# A nanobody against the helical face of a phasin domain protein

A glutamate projects from one of the target's helices, with hydrophobic side chains beside it and all three nanobody loops gathered around it. The target is a bacterial phasin domain-containing protein. The structures and the changes in binding described here all come from computation, with nothing measured at the bench.

Target sequence: MYTEFFKTFSDQTEKNFEPYIKFNKLVTKNVEVLTELQLNAIRTYSDLGLAQMKAASEIKDVTSLTSFNSQQLGVLNKLSQQMMDDSKKLQNIAKEFKDDVEKLASENLKTVTPA

Starting nanobody: QVQLQESGGGLVQAGGSLRLSCAASGNILNIRLMGWYRQAPGKERELVASITLLGRTDYADSVKGRFTISRDNAKNTVYLQMNSLKPEDTAVYYCAAMTFDDYSSNPGNPDVYAYWGQGTQVTVSS

Predicted complex (target, then binder):
């Protein structure tokens, strides 16, 4: 009897907190993915910046200056494309999070509605 | 744009061990998650293990405690240490990569993996 009471109380408490635990896990996963994207972006933009610094340091005459300048439109296009790609990644991550929250909300409705 | 190369498969006695390797090359900065799938003859591919960029792991229930996935970021290589192998572990093992472009919260869905290796045969004799 004492053991059955404790078990019943424990089961009921766990059921009451389950939606909060699942939501916290979902938020934690989303923060992890955003952190991963930030690390990827830092590496990508740092590599681009270092390549530009190296190219600039190799300017020694009119020919090398002209070559450097003629490549700048291509560099700007690459940067713009990278920023657009990162924006698309963010949009996909946001959509997946929204879909996951909606699934969790649907599961909570079923749990609240007695079977 | 990403190439995955598996190695380390082969024949092993039941209870033995193997270590699979998957080396990634190309545009590896776009990879969010790498995983190992396996497919036995006549069965669907199933997730064995996955590891994220930050080292979070996920395992199939059938391999928990026996298999360990790990990542060497300096070598861009993911390892699957398979211990206490059983005949039911016999399958072709595939390395797969999920990118930020096709992110999914479900590492067990093979359709969201953009890149796959050629596969390596693992055979466990009784």
């Amino acid at each position: 009897m004492y053991t059955e009471f404790f078990k019943t109380f424990s089961d009921q408490t766990e059921k009451n907190f389950e939606p909060y635990i699942k939501f916290n896990k979902l938020v934690t996963k989303n923060v992890e993915v955003l952190t991963e994207l930030q690390l990827n972006a830092i590496r990508t933009y740092s590599d681009l910046g270092l390549a530009q610094m190296k190219a600039a340091s190799e300017i020694k005459d009119v020919t090398s200056l002209t070559s450097f300048n003629s490549q700048q439109l291509g560099v700007l296009n690459k940067l713009s494309q990278q920023m657009m790609d990162d924006s698309k990644k963010l949009q996909n991550i946001a959509k997946e999070f929204k879909d996951d929250v909606e699934k969790l909300a649907s599961e909570n409705l079923k749990t609240v509605t007695p079977a | 744009q990403v190439q995955l190369q598996e190695s380390g498969g082969g024949l092993v006695q039941a209870g033995g061990s193997l270590r699979l390797s998957c080396a990634a090359s190309g545009n590896i900065l776009n990879i969010r998650l790498m995983g190992w799938y396996r497919q036995a003859p006549g069965k669907e591919r199933e997730l064995v293990a996955s590891i994220t960029l930050l080292g979070r792991t996920d395992y199939a229930d059938s391999v928990k405690g026996r298999f360990t996935i790990s990542r060497d970021n300096a070598k861009n290589t993911v390892y699957l240490q398979m211990n206490s192998l059983k005949p039911e572990d016999t399958a072709v093992y595939y390395c797969a990569a999920m990118t930020f472009d096709d992110y999914s919260s479900n590492p067990g869905n093979p359709d969201v993996y953009a890149y796959w290796g050629q596969g390596t045969q693992v055979t466990v004799s009784s």

Numbering is sequential along each chain, with no antibody scheme applied. That glutamate is target E36. Every swap is in the binder, and each design builds on the running best, initially the starting nanobody.

## CDR1 and CDR3 between the helices

With R32V and D102T, the predicted interface is better than the starting one. In CDR1, R32 lies against target V33 and forms a salt bridge with target E36, whereas valine only grazes them. CDR3 position 102 stays at the fringe of target N92 either way. Among other shifts, binder F100 moves its contact from target N40 to V33, and binder L54 gains a backbone hydrogen bond to target E36. A smaller residue at 32 may let the loops settle, though neither swap is isolated. Both carry forward.

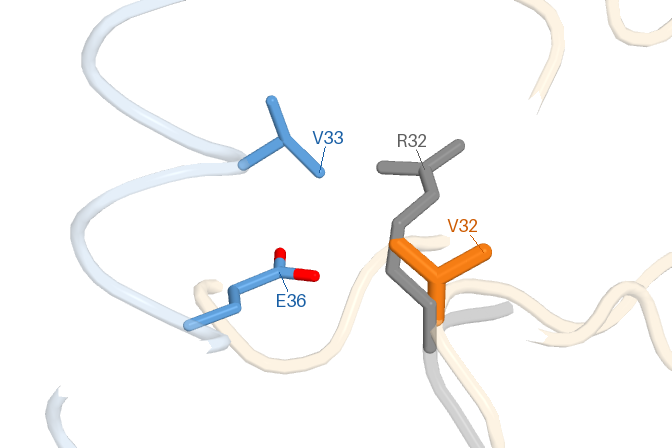
R32V beside target V33 and E36, with the old side chain gray, the new one orange and target residues blue. Only one of the repeated predictions is pictured each time, with dashes for its possible hydrogen bonds; a bond that most other predictions lack is treated as absent in the text.

When Y103I and S104M are introduced, the modelled complex is far weaker. Binder Y103 spans target V33, I93 and E96, while S104 only brushes E96. The variant has no reliable placement, so its contacts are unknown, but a short, branched isoleucine probably cannot replace the ring's reach. Both swaps are dropped.

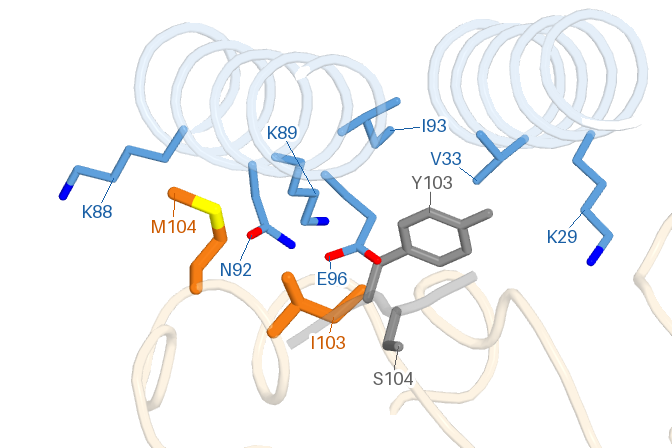
Y103I and S104M laid onto the earlier pose, near target V33, I93 and E96.

The D101Y, T102Y variant is predicted to bind about as well as the running best. Binder D101 makes little contact, whereas Y101 rests against target D85 and K89 and hydrogen-bonds to D85. Y102 remains peripheral, and binder L29 loses its contact with target R43. The extra contacts bring no net gain, so the running best stands.

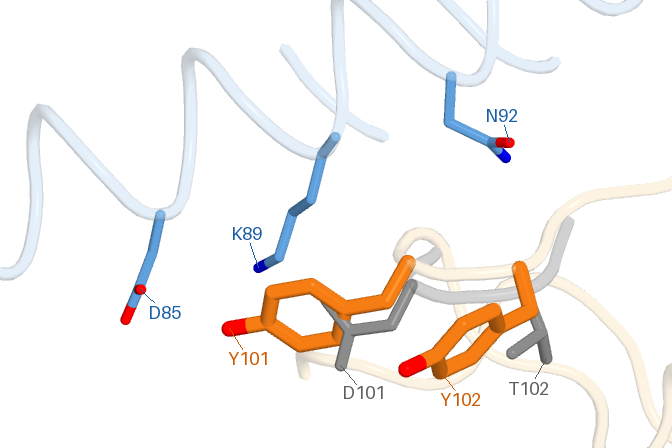
D101Y and T102Y with target D85, K89 and N92.

S104A with S105R is a large predicted regression from the running best. Binder S105 hydrogen-bonds to target E96 and D100, also using its backbone to hold E96. Arginine looks like a natural partner for two acids, yet no dependable pose emerges. It may be too long for a spot that a small hydroxyl already reaches, although the alanine could contribute. Neither is kept.

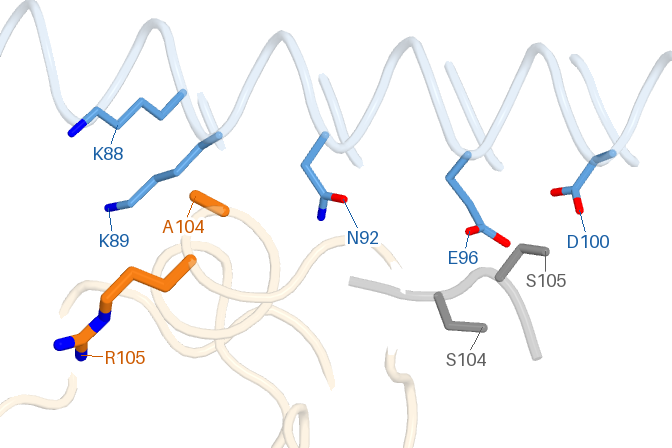
S104A and S105R laid onto the earlier pose, near target N92, E96 and D100.

Y103R and S105K render the binder far less potent in the prediction, and are discarded. They remove both the ring lying on target V33 and I93 and the hydroxyl bonded to target E96 and D100, leaving the placement uncertain. Positive charge near this acidic patch does not seem to make up for shape.

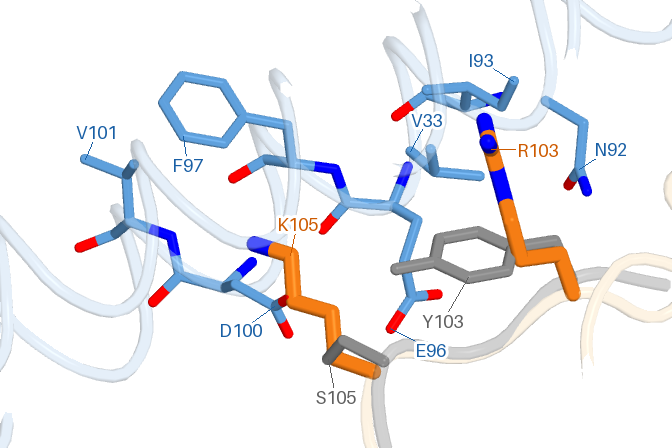
Y103R and S105K laid onto the earlier pose, near target V33, I93, E96 and D100.

## CDR2 at target E36, and CDR3 opposite

The T52R, T102D variant is expected to show weaker binding than the running best, and is set aside. Binder T52 in CDR2 hydrogen-bonds to target E36, and the variant cannot be positioned with confidence. Since D102 merely restores a peripheral starting residue, I suspect the arginine, which may not fit where threonine does.

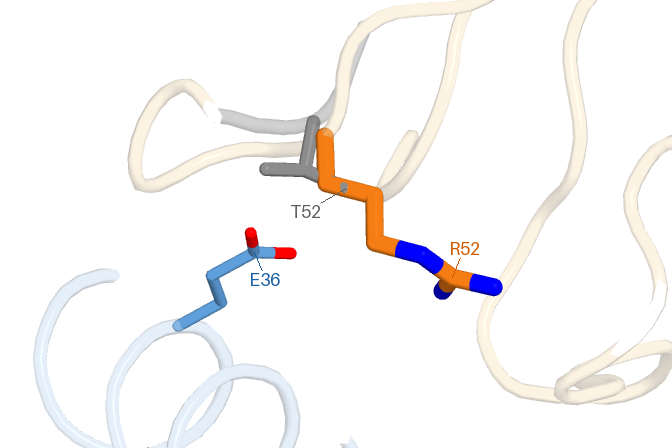
T52R laid onto the earlier pose, beside target E36.

For L53Q with S104R, the computed interface is better than that of the running best. Q53 keeps leucine's contact and backbone hydrogen bond with target E36, while putting a polar group in polar surroundings. The clearer change is at 104: serine hardly reaches target E96, but arginine lies along it, forms a salt bridge and hydrogen-bonds to target N92. Binder S105 also settles against E96, while Y103 loses target I93. The new charge pair is a plausible cause, though untested alone. Both swaps join the running best.

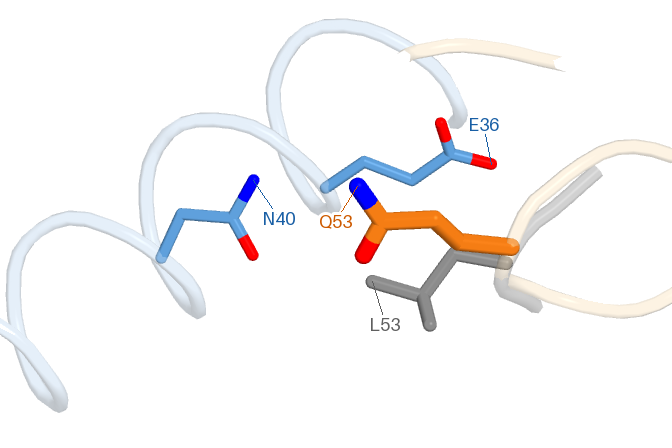
L53Q with target E36 and N40.

Once Q53N and F100G go in, the predicted complex is much weaker, with no trustworthy pose. Binder F100 touches target V33, E36, L37 and K89, tying together two helical stretches. Glycine removes that ring and loosens the loop, which probably matters more than shortening Q53 beside target E36. The pair is dropped.

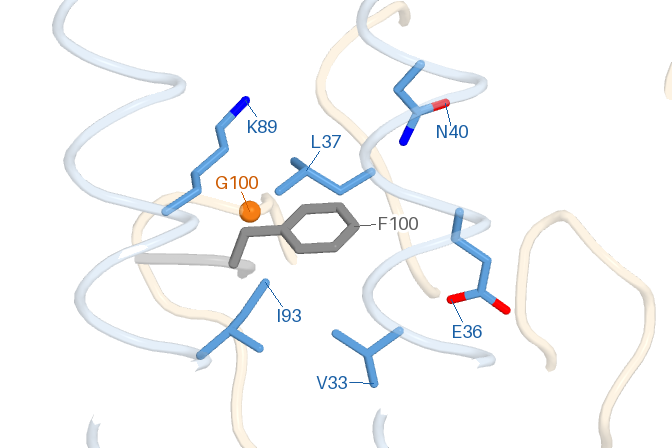
F100G with target V33, E36, L37 and K89.

The L29Y, F100I variant is predicted to bind far less avidly than the running best, and goes no further. Binder L29 holds target N40 through close contact and a backbone hydrogen bond. Isoleucine keeps position 100 hydrophobic, but the variant still finds no convincing placement. Either the flat ring at 100 matters, or tyrosine is too large at 29, or both.

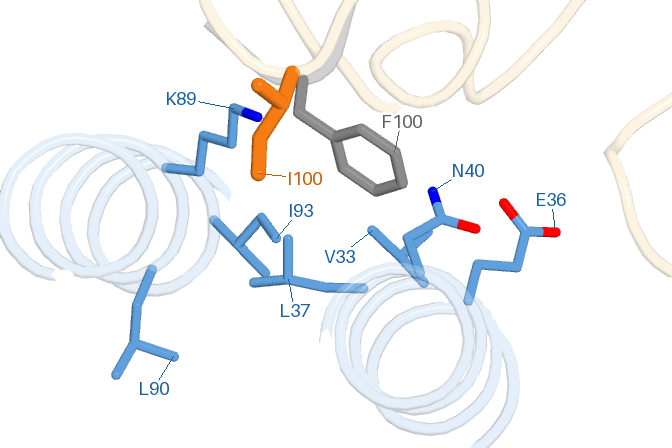
F100I laid onto the earlier pose, near target V33, L37 and K89.

V32Y with T52R marks a steep predicted decline from the running best, so neither stays. Binder V32 sits on target V33, and T52 hydrogen-bonds to target E32 and E36. The variant adopts a different pose, with Y32 against target E96 and R52 just grazing it. Two bulky replacements may leave too little room for the original arrangement.

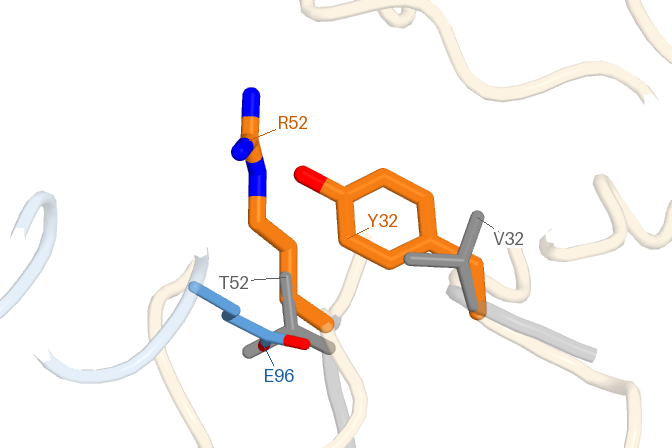
T52R and V32Y with target E96, the old binder laid onto the new pose.

V32M and L54R make the binder much less potent in the model, and are not retained. Binder L54 covers target E32, T35 and E36, and its backbone bonds to E36. With no settled pose to inspect, I can only infer that arginine replaces this compact nonpolar contact poorly, or that methionine crowds target V33.

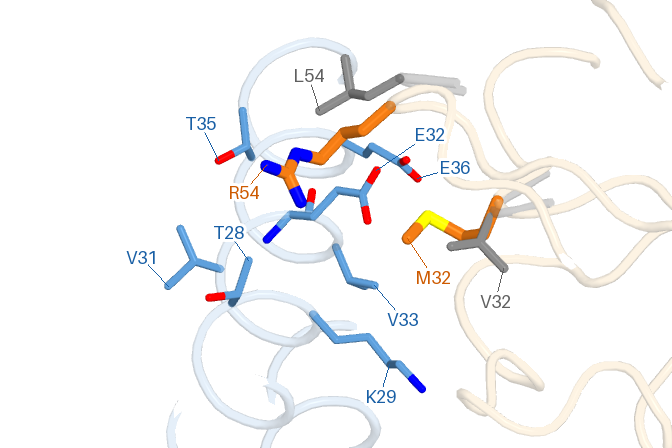
L54R and V32M laid onto the earlier pose, near target E32, V33, T35 and E36.

The L54K, S105A variant is expected to bind far more weakly than the running best. Lysine replaces the leucine on target T35 and the neighbouring glutamates, while alanine removes the hydroxyl serving target E96 and D100. The pose becomes unreliable, and either loss could be responsible. The running best is unchanged.

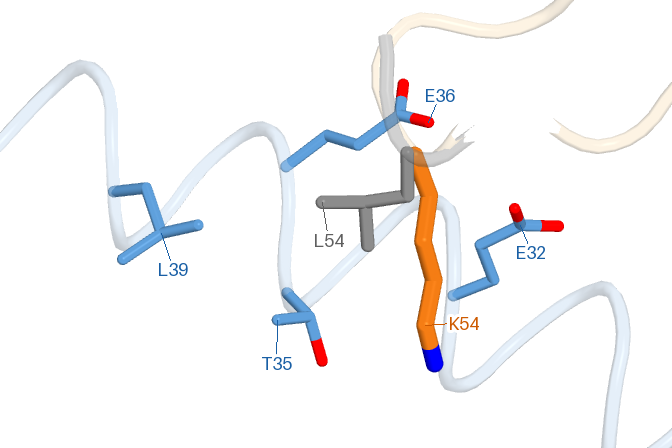
L54K laid onto the earlier pose, near target E32, T35 and E36.

## Around target K89 and the neighbouring contacts

With N30Y and D101E, the predicted interface is far worse than that of the running best. Binder N30 hydrogen-bonds to target K89, and the D101 backbone to target N92. Tyrosine may be too bulky to keep the first bond, and glutamate could extend negative charge toward target D85. No firm pose is available to check either idea, and both swaps are left behind.

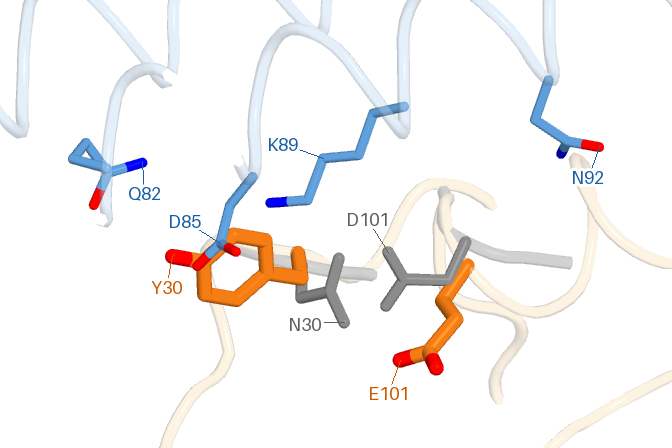
N30Y and D101E laid onto the earlier pose, near target D85, K89 and N92.

When N30D and D101F are introduced, the modelled complex is tighter. D30 turns the hydrogen bond with target K89 into a salt bridge at almost the same size. F101 keeps the backbone bond to target N92 and adds contact with target D85, K88 and K89, whose carbon segments can support a ring. Tyrosine made similar contacts earlier without a net gain, so a ring may not be the whole explanation. Both swaps carry forward.

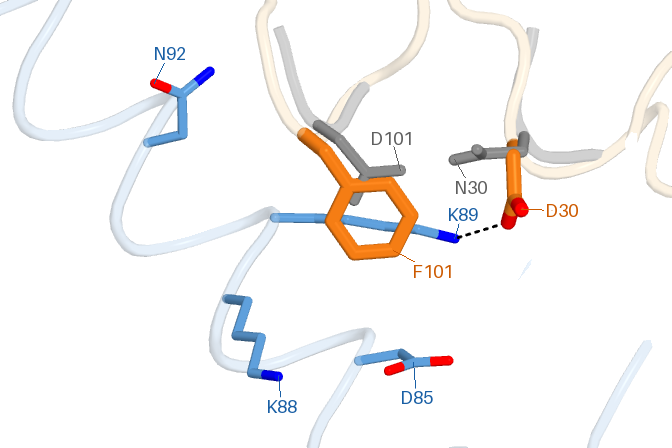
N30D and D101F with target D85, K88, K89 and N92.

The R56D, F100W variant is predicted to bind much less avidly than the running best. In CDR2, R56 forms a salt bridge with target E32 despite lying near the positive target K29. Aspartate loses that bridge and faces E32 with a like charge. W100 keeps phenylalanine's contacts and adds target I93, but binder L29 and V32 no longer rest against target N40 and V33. Repulsion, displacement by the larger ring, or both could explain the result. Neither swap is adopted.

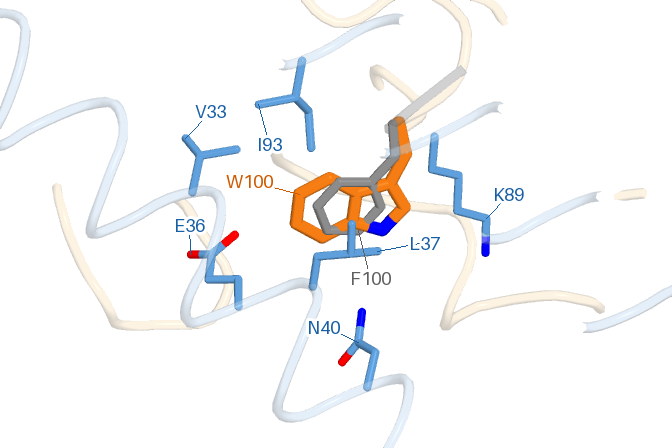
F100W with target V33, E36, L37, K89 and I93.

D30G with Y103W is a major predicted step down from the running best, and is dropped. Glycine gives up the salt bridge to target K89, and tryptophan enlarges the ring lying on target V33 and E96. The placement is too uncertain to say which matters more.

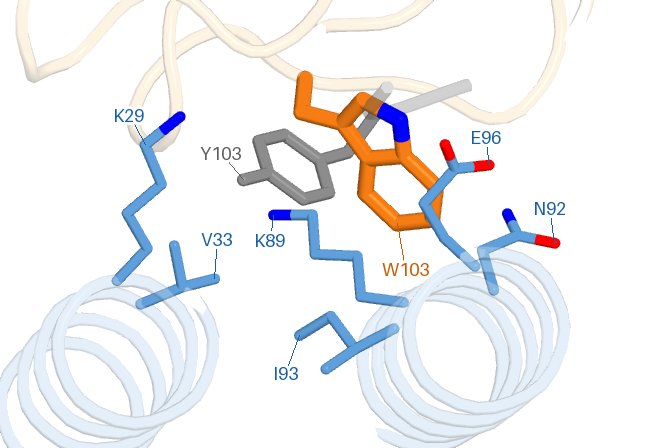
Y103W with target V33, N92, I93 and E96.

V32G and F101G leave the binder far less potent by prediction, with no credible pose. They strip away the side chains on target V33 and on target D85, K88 and K89, and the glycines probably make both loops more flexible. Neither is kept.

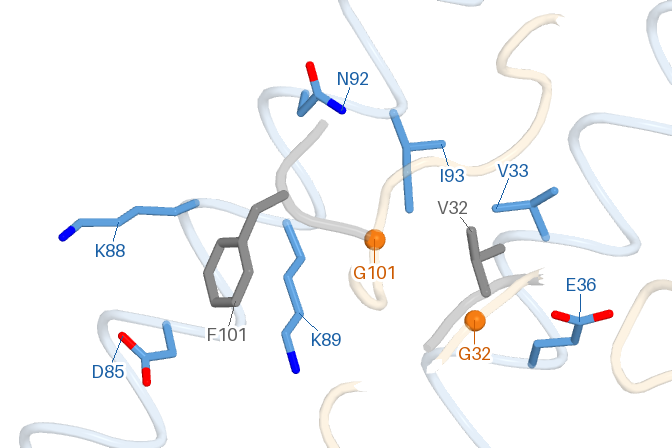
V32G and F101G laid onto the earlier pose, near target V33, D85, K88 and K89.

## The whole interface

The best design overall carries N30D, R32V, L53Q, D101F, D102T and S104R. It is predicted to bind far better than the starting nanobody, with a confidently modelled interface.

Final nanobody: QVQLQESGGGLVQAGGSLRLSCAASGNILDIVLMGWYRQAPGKERELVASITQLGRTDYADSVKGRFTISRDNAKNTVYLQMNSLKPEDTAVYYCAAMTFFTYRSNPGNPDVYAYWGQGTQVTVSS

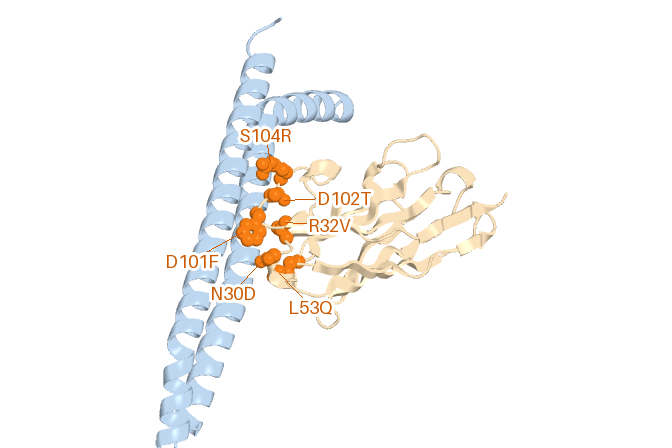
The final complex, with the target pale blue, the binder pale orange and side chains that differ from the start as orange spheres.

Because the swaps came in pairs, preferences at single positions are inferences. The predictions favor an aromatic centre in CDR3: F100 across target V33, E36, L37 and K89, Y103 on target V33 and E96, and F101 along target D85, K88 and K89. Around target E36 they favor compact V32, the T52 hydroxyl, polar Q53 and nonpolar L54. Binder L29 and Q53 both hold target N40, while position 102 makes little contact.

They also favor precisely placed polar partners: binder D30 for target K89, R56 for target E32, R104 for target E96, and small S105 for target E96 and D100. Avoid adding positive charge merely because an acid is nearby, since every design with arginine or lysine at binder 52, 54, 103 or 105 is predicted to do worse. The predictions likewise disfavor designs that resize the rings at 100 and 103, reverse the charge at 56, or trade a contacting side chain for glycine.